A phenylalanine on one of the target's helices, between a leucine and the edge of a strand, marks the center of this site. The target is a PqqD family protein from Eubacteriales, possibly a single domain of it, and the binder is a nanobody.

Target: MQIKPGFAMRKIAGSNIVVPVGAASSDFNGMITLNDTGAFLWNCFLQPTTEAQVVEALMNEYEVERQRAAADVAHFAALLRENDLLAE

Starting nanobody: DVQLVESGGGLVQPGGSLRLSCAYSGSTLIVVRVDWYRQAPGKERELVAGIDFGRRGGADSTNYADSVKGRFTISRDSAKNTVYLQMNSLKPEDTAVYYCNALMEAPFMGIYYWGQGTQVTVSS

The two are predicted to dock like this:
Amino acid sequence: MQIKPGFAMRKIAGSNIVVPVGAASSDFNGMITLNDTGAFLWNCFLQPTTEAQVVEALMNEYEVERQRAAADVAHFAALLRENDLLAE
Amino acid sequence: DVQLVESGGGLVQPGGSLRLSCAYSGSTLIVVRVDWYRQAPGKERELVAGIDFGRRGGADSTNYADSVKGRFTISRDSAKNTVYLQMNSLKPEDTAVYYCNALMEAPFMGIYYWGQGTQVTVSS
Repeated sequence: MQIKPGFAMRKIAGSNIVVPVGAASSDFNGMITLNDTGAFLWNCFLQPTTEAQVVEALMNEYEVERQRAAADVAHFAALLRENDLLAE
Repeated sequence: DVQLVESGGGLVQPGGSLRLSCAYSGSTLIVVRVDWYRQAPGKERELVAGIDFGRRGGADSTNYADSVKGRFTISRDSAKNTVYLQMNSLKPEDTAVYYCNALMEAPFMGIYYWGQGTQVTVSS
């Protein structure tokens, strides 16, 4: 699974902002804001990966238990799927 | 599958009224705020009115642009997943495309969605 092409992330005034660019603008009519943990997860999904690999990455970056990390990663991936942002 | 659909626009005479609707669907995210914006030809999109959804036990909070105060009322029906903009005493300067913009939140992520817009024309 991987985030679809055509999104740019920039940090502006302390916030992480993701917007569609190019052709993706016609498919996504919105703007995404991410906190720092959300930006970390977004970057993990920019390349082909699995939920398990992202869980390991999150635990390596943060002091968090596996069960909570797995729940957070699953929820983030579900949000990406719901918004048609994820290529499987 | 998130959808924001505006409706209720049209042609109306000065002094008339319209009620716009913004229906939202297709999300497991929690909608926490809806704003109405408008954009007249050649102008920047401007905020007209906003409603922050009250949590369990709390009241909604509303705000309005000075140009519409006393004439426009924003409200919602949570059972219908719809936000309304009641526009009274319409003036030619209210002519614009009206957009709803919804803020949906989850841990780590907020998403602003825009509707496609509905045209309001105030002309004799």

Numbering is sequential along each chain, not by an antibody scheme. All structures and effects on binding here are computed, and none has been tested experimentally.

That phenylalanine is the target's F76. The binder's CDR3 lays F108 and M109 against it and pairs, backbone to backbone, with the target's M31, T33 and N35, while CDR1 reaches the target's L79 and E82. Each mutant is built on the running best and compared with it, beginning with the starting design.

What does A106→V + F108→M do in CDR3? Prediction: it underperforms in silico. A106 touches the target's L79, and F108 lies against its N35, T37, D72 and F76. The mutant cannot be placed reliably, so either the branched valine or the lost ring could be responsible.

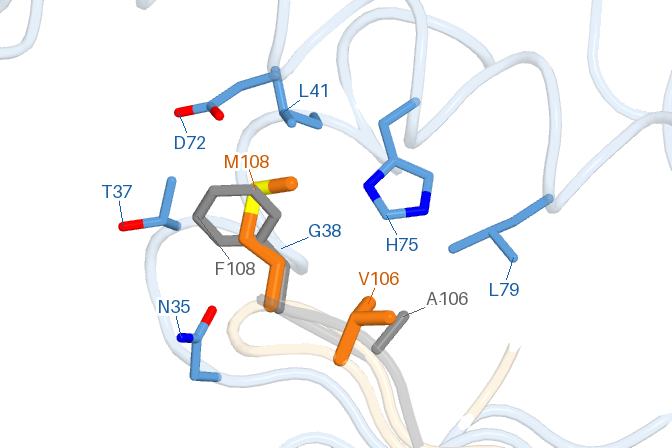
A106→V + F108→M near the target's N35, T37 and L79, with old side chains gray, new ones orange and target residues blue. In every panel, a dashed line is a polar contact in that particular model; the description keeps to bonds found in a majority of the models.

How about A106→V + I111→A? Prediction: a loss, again without a dependable pose. Valine adds bulk beside the target's L79, while alanine removes most of the side chain covering its I32. Their effects cannot be separated.

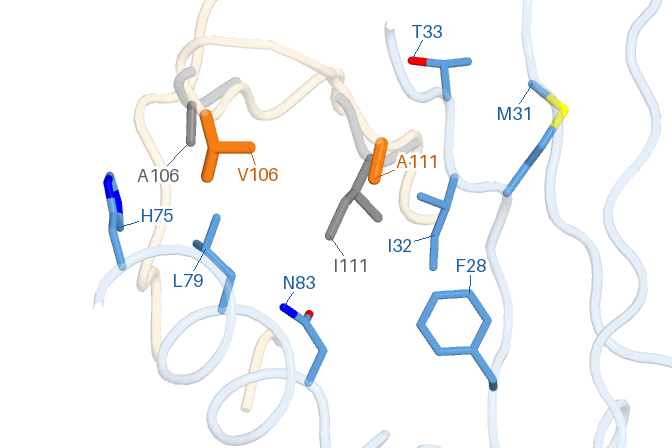
A106→V + I111→A, laid onto the earlier pose, near the target's I32 and L79.

What follows from F108→I + G110→F? Prediction: weaker binding. The ring beside the target's F76 goes, and another replaces the glycine paired with its T33. Either could disturb the strand pairing, but the pose is too uncertain to tell.

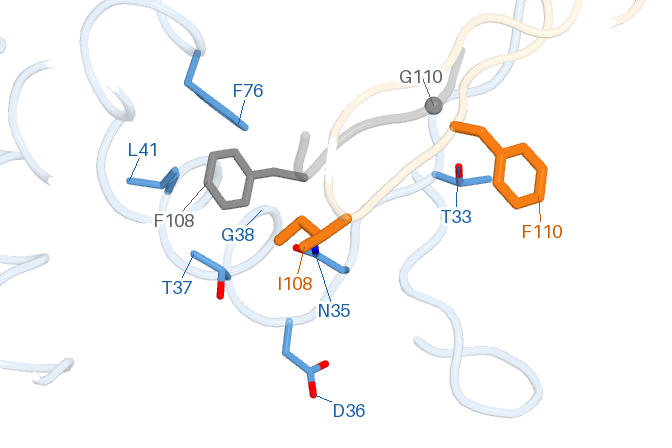
F108→I + G110→F, laid onto the earlier pose, near the target's T33 and F76.

And G110→A + Y113→H? Prediction: neutral. Alanine keeps the backbone bonds to the target's T33. Histidine, like tyrosine, rests on the target's F28 and hydrogen-bonds to its N83, suggesting that another polar ring can serve here.

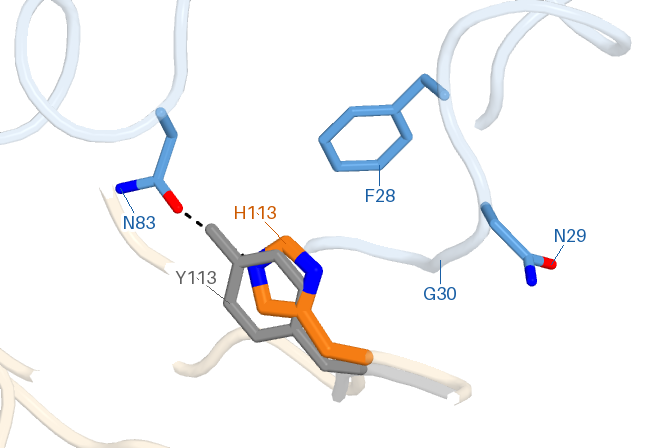
Y113→H near the target's F28 and N83.

How does F108→G + Y112→W fare? Prediction: the calculation disfavors it and settles on no clear pose. Glycine gives up the side chain against the target's T37 and F76, and tryptophan enlarges the one over its M31 and T33. An emptied pocket is a plausible cause, though not an isolated one.

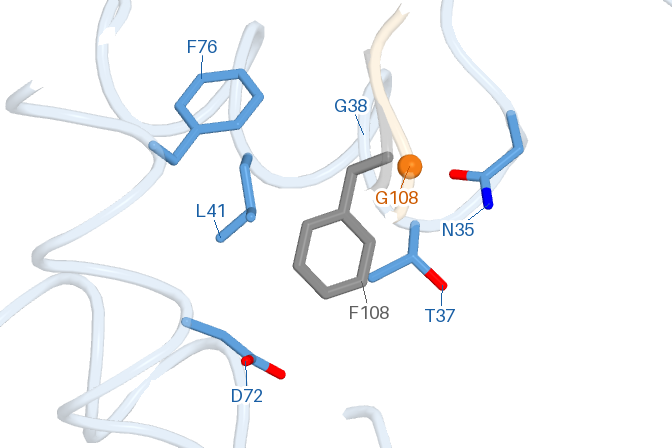
F108→G near the target's T37, D72 and F76.

What about S27→Y in CDR1? Prediction: no real change. Serine hydrogen-bonds to the target's E82, whereas tyrosine only grazes it, so that bond appears dispensable.

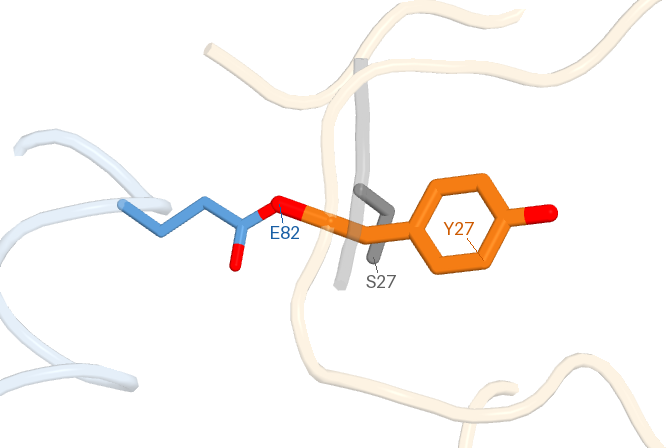
S27→Y near the target's E82.

What does Y113→N do alone? Prediction: it is deleterious. Tyrosine contacts the target's F28 and N83, and the mutant has no trustworthy pose. Asparagine is polar but short and ringless. Since histidine is tolerated, a ring's reach and flat surface probably matter.

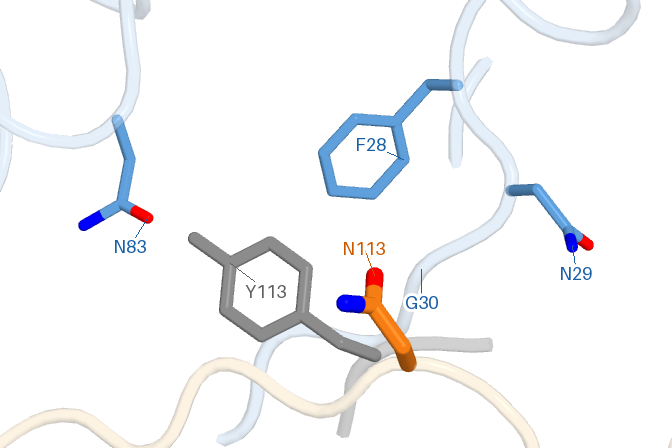
Y113→N near the target's F28 and N83.

Where does P107→A + Y112→Q lead? Prediction: to weaker binding and an uncertain placement. Proline touches the target's H75 and stiffens the loop, while tyrosine covers its M31 and T33. Lost rigidity or lost nonpolar surface might be the cause.

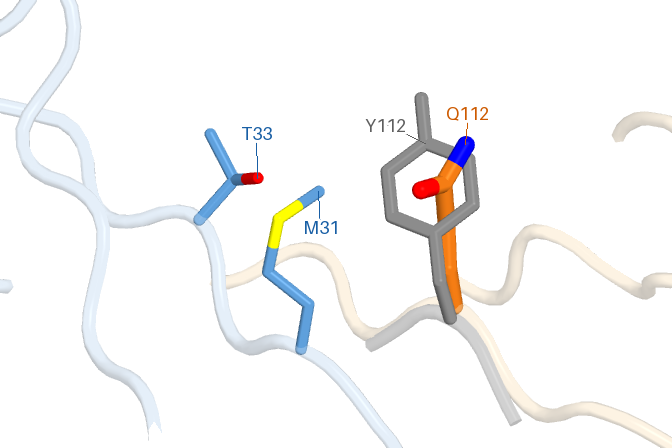
Y112→Q near the target's M31 and T33.

What happens with G110→N? Prediction: a large gain, making this the running best. The backbone pairing with the target's T33 persists, and the binder's I111 reaches the target's N83. However, S27 loses its bond to the target's E82, and the binder's D1 nears the like-charged target D84. These contacts do not explain the gain, though replacing a flexible glycine may steady the strand.

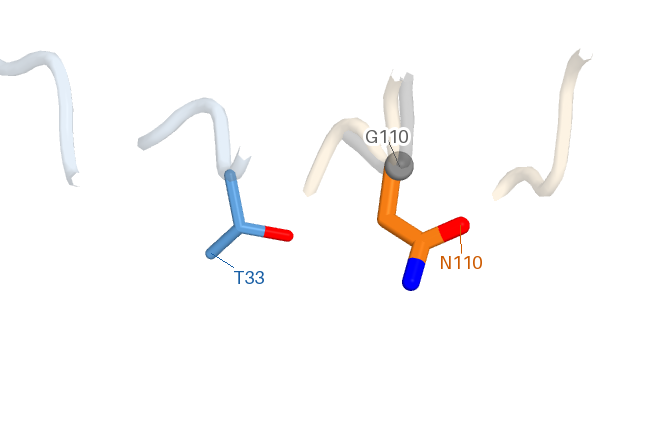
G110→N near the target's T33.

With N110 in place, what does F108→H + M109→N bring? Prediction: a large loss, with no reliable pose. Both residues beside the target's F76 become more polar. M109 also lies among the target's I32, L34 and L79, where an amide would probably find few hydrogen-bond partners.

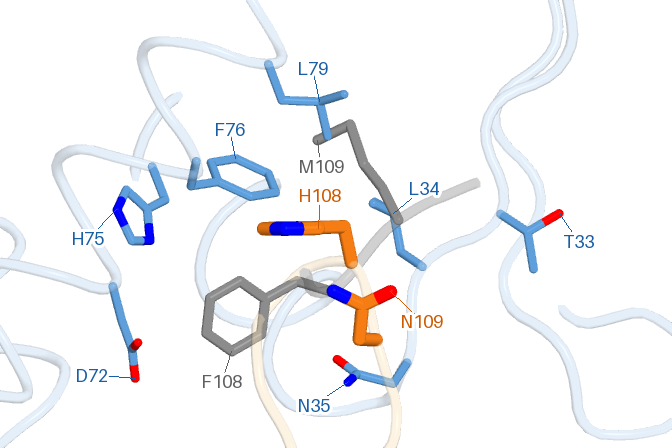
F108→H + M109→N near the target's L34, F76 and L79.

And F108→H + Y112→L? Prediction: it strongly outperforms in silico and becomes the running best. Histidine keeps the backbone pairing with the target's N35 and adds a side-chain hydrogen bond to it, while easing away from its D72 and F76. Leucine retains the backbone bond to the target's M31 but loses the side-chain contact. Neither mutation can take sole credit, although histidine's acceptability here points to M109→N as the previous mutant's likely problem.

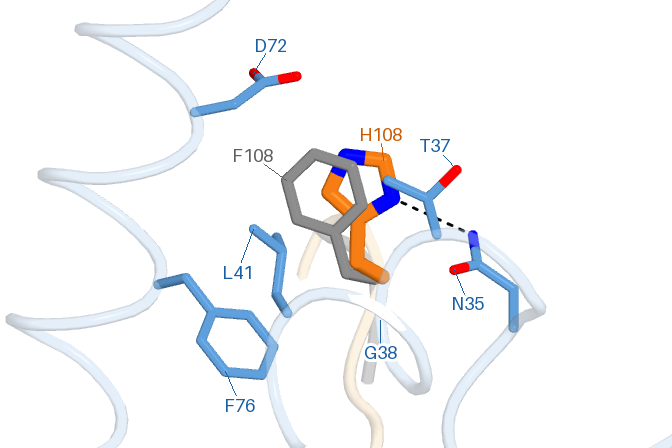
F108→H near the target's N35, T37 and F76.

What does N110→L do to this design? Prediction: it binds more weakly. Leucine keeps the backbone pairing and adds contact with the target's T33, while the binder's V2 loses a backbone bond to the target's E82. Extra contact is no guarantee, and this position may prefer a compact, polar side chain.

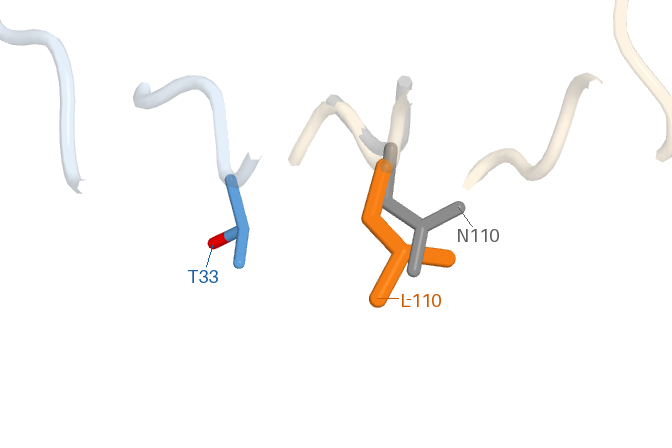
N110→L near the target's T33.

How does T28→S + L29→M fare in CDR1? Prediction: it is beneficial, and becomes the running best. Serine preserves threonine's hydrogen bonds to the target's E82 with less surface contact, and methionine takes over against the target's L79. The contacts offer no clear reason for the gain, and either mutation could supply it.

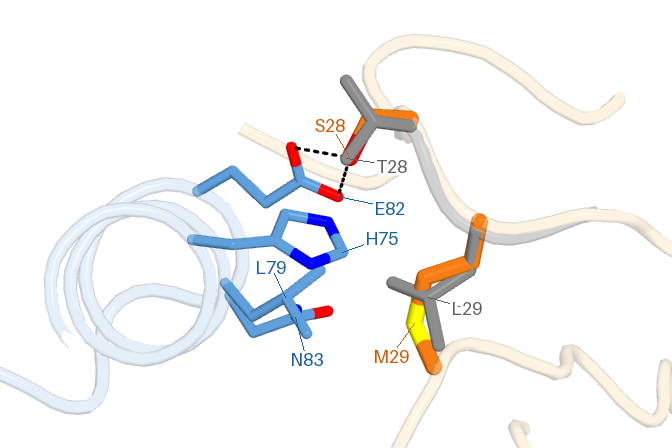
T28→S + L29→M near the target's L79 and E82.

What comes of S28→R? Prediction: essentially no change, so serine stays. Arginine keeps the backbone bond to the target's E82, trades the side-chain hydrogen bond for a salt bridge, and touches the target's A78. Competition from water may leave such a charge pair worth little.

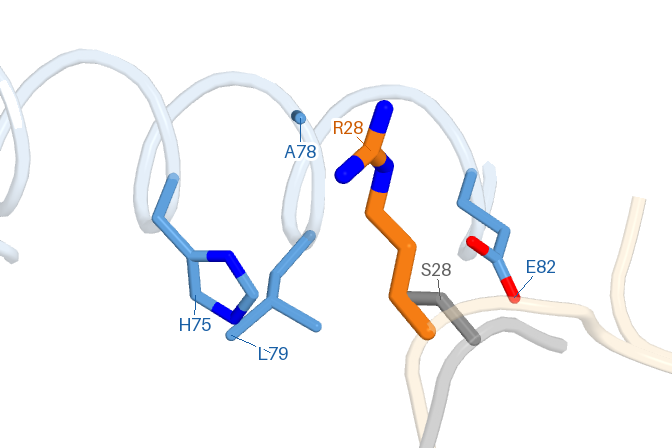
S28→R near the target's A78 and E82.

What about I111→A + Y113→F? Prediction: the calculation strongly disfavors it. Isoleucine lies against the target's I32 and N83, whereas alanine scarcely reaches its M31 and I32. Phenylalanine still meets the target's F28 but lacks the hydroxyl that bonds to N83. Both losses may contribute.

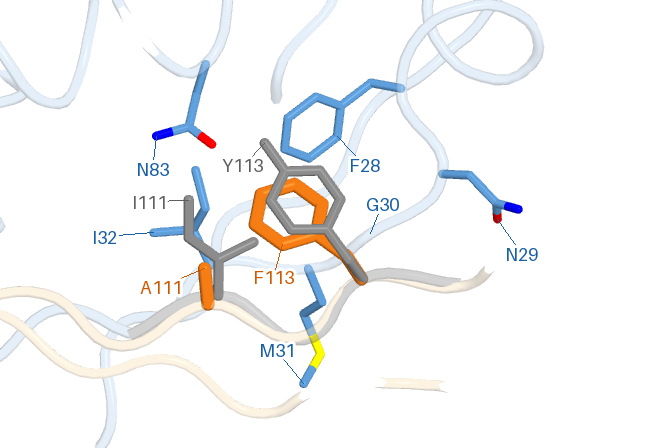
I111→A + Y113→F near the target's F28, I32 and N83.

What is the effect of P107→R? Prediction: neutral, and proline is retained. Arginine exchanges contact with the target's H75 for a salt bridge to its D72, but also approaches the target's R68. Attraction and repulsion may roughly cancel.

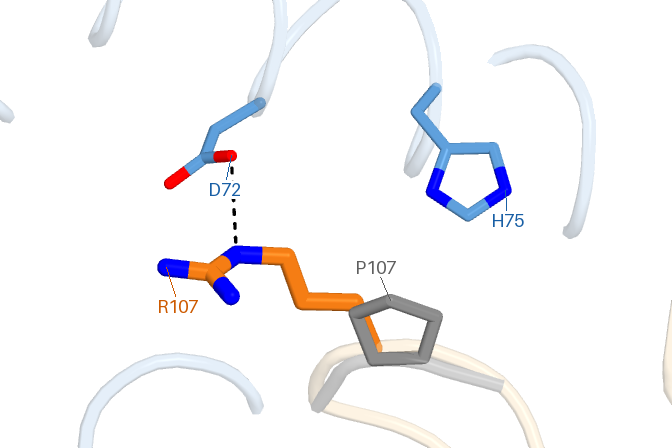
P107→R near the target's D72 and H75.

And S27→G + S28→N? Prediction: it performs about as well as the running best, which stands. Glycine gives up the hydrogen bond to the target's E82, while asparagine maintains those made from position 28. The binder's M29 also slips off the target's L79, suggesting that CDR1 has some latitude.

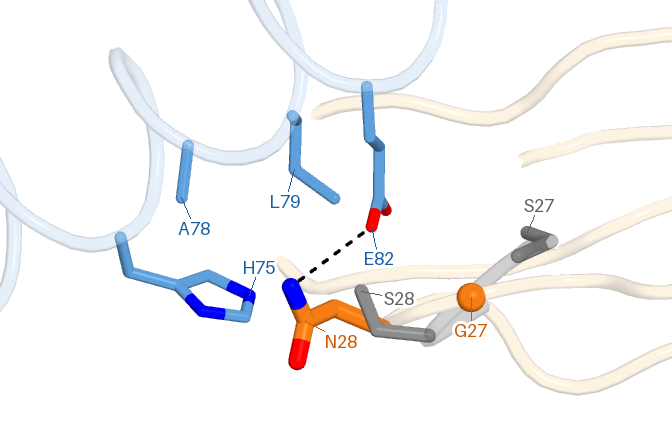
S27→G + S28→N near the target's L79 and E82.

What does M109→Y do? Prediction: a large loss. Methionine nestles among the target's L34, F76 and L79, and with tyrosine no credible pose emerges. A rigid, hydroxyl-tipped ring probably fits this hydrophobic pocket poorly.

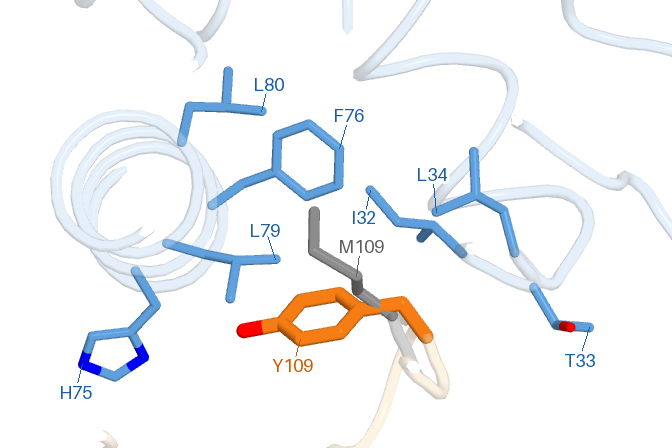
M109→Y near the target's L34, F76 and L79.

How does A106→F + I111→S turn out? Prediction: much weaker binding, without a reliable pose. Phenylalanine may crowd the target's L79, where alanine fits, and serine removes nonpolar cover from its I32. Every mutant that enlarges 106 or shrinks 111 does worse, but neither change is ever made alone.

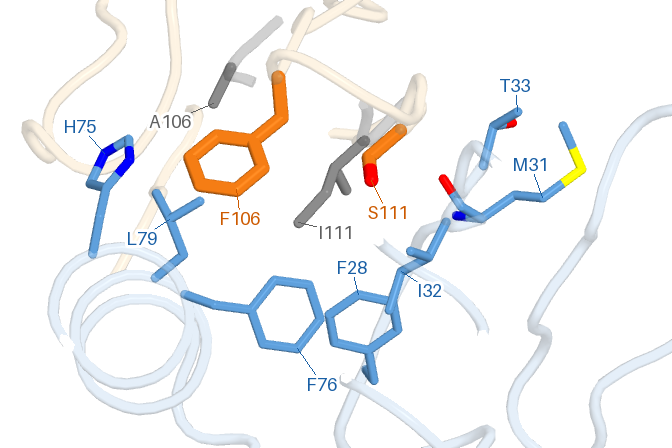
A106→F + I111→S, laid onto the earlier pose, near the target's I32 and L79.

The best design overall carries T28→S + L29→M + F108→H + G110→N + Y112→L. It is predicted to bind far more tightly than the start, and its interface is modeled with confidence.

Final nanobody: DVQLVESGGGLVQPGGSLRLSCAYSGSSMIVVRVDWYRQAPGKERELVAGIDFGRRGGADSTNYADSVKGRFTISRDSAKNTVYLQMNSLKPEDTAVYYCNALMEAPHMNILYWGQGTQVTVSS

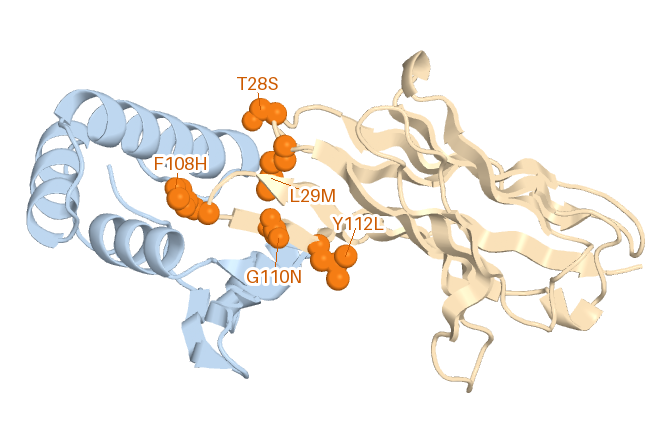
The final complex, with the target pale blue, the binder pale orange and side chains that differ from the start as orange spheres.

What does this target want from a binder? The predictions favor a CDR3 whose backbone pairs with the target's M31, T33 and N35 through positions 112, 110 and 108, extended by framework W114 at the target's N29. They favor a flexible hydrophobic methionine at 109, among the target's L34, F76 and L79, asparagine over glycine or leucine at 110, and a polar ring at 113 for the target's F28 and N83. Histidine at 108 with leucine at 112 is favored as a pair, as is serine at 28 with methionine at 29, beside the target's E82 and L79.

On evidence from combined mutations only, they also favor a small residue at 106, a ring at 108 and a substantial nonpolar side chain at 111. The substitutions to avoid are tyrosine, and probably asparagine, at 109, leucine at 110 and asparagine at 113. Salt bridges added from 28 or 107 bring no predicted benefit.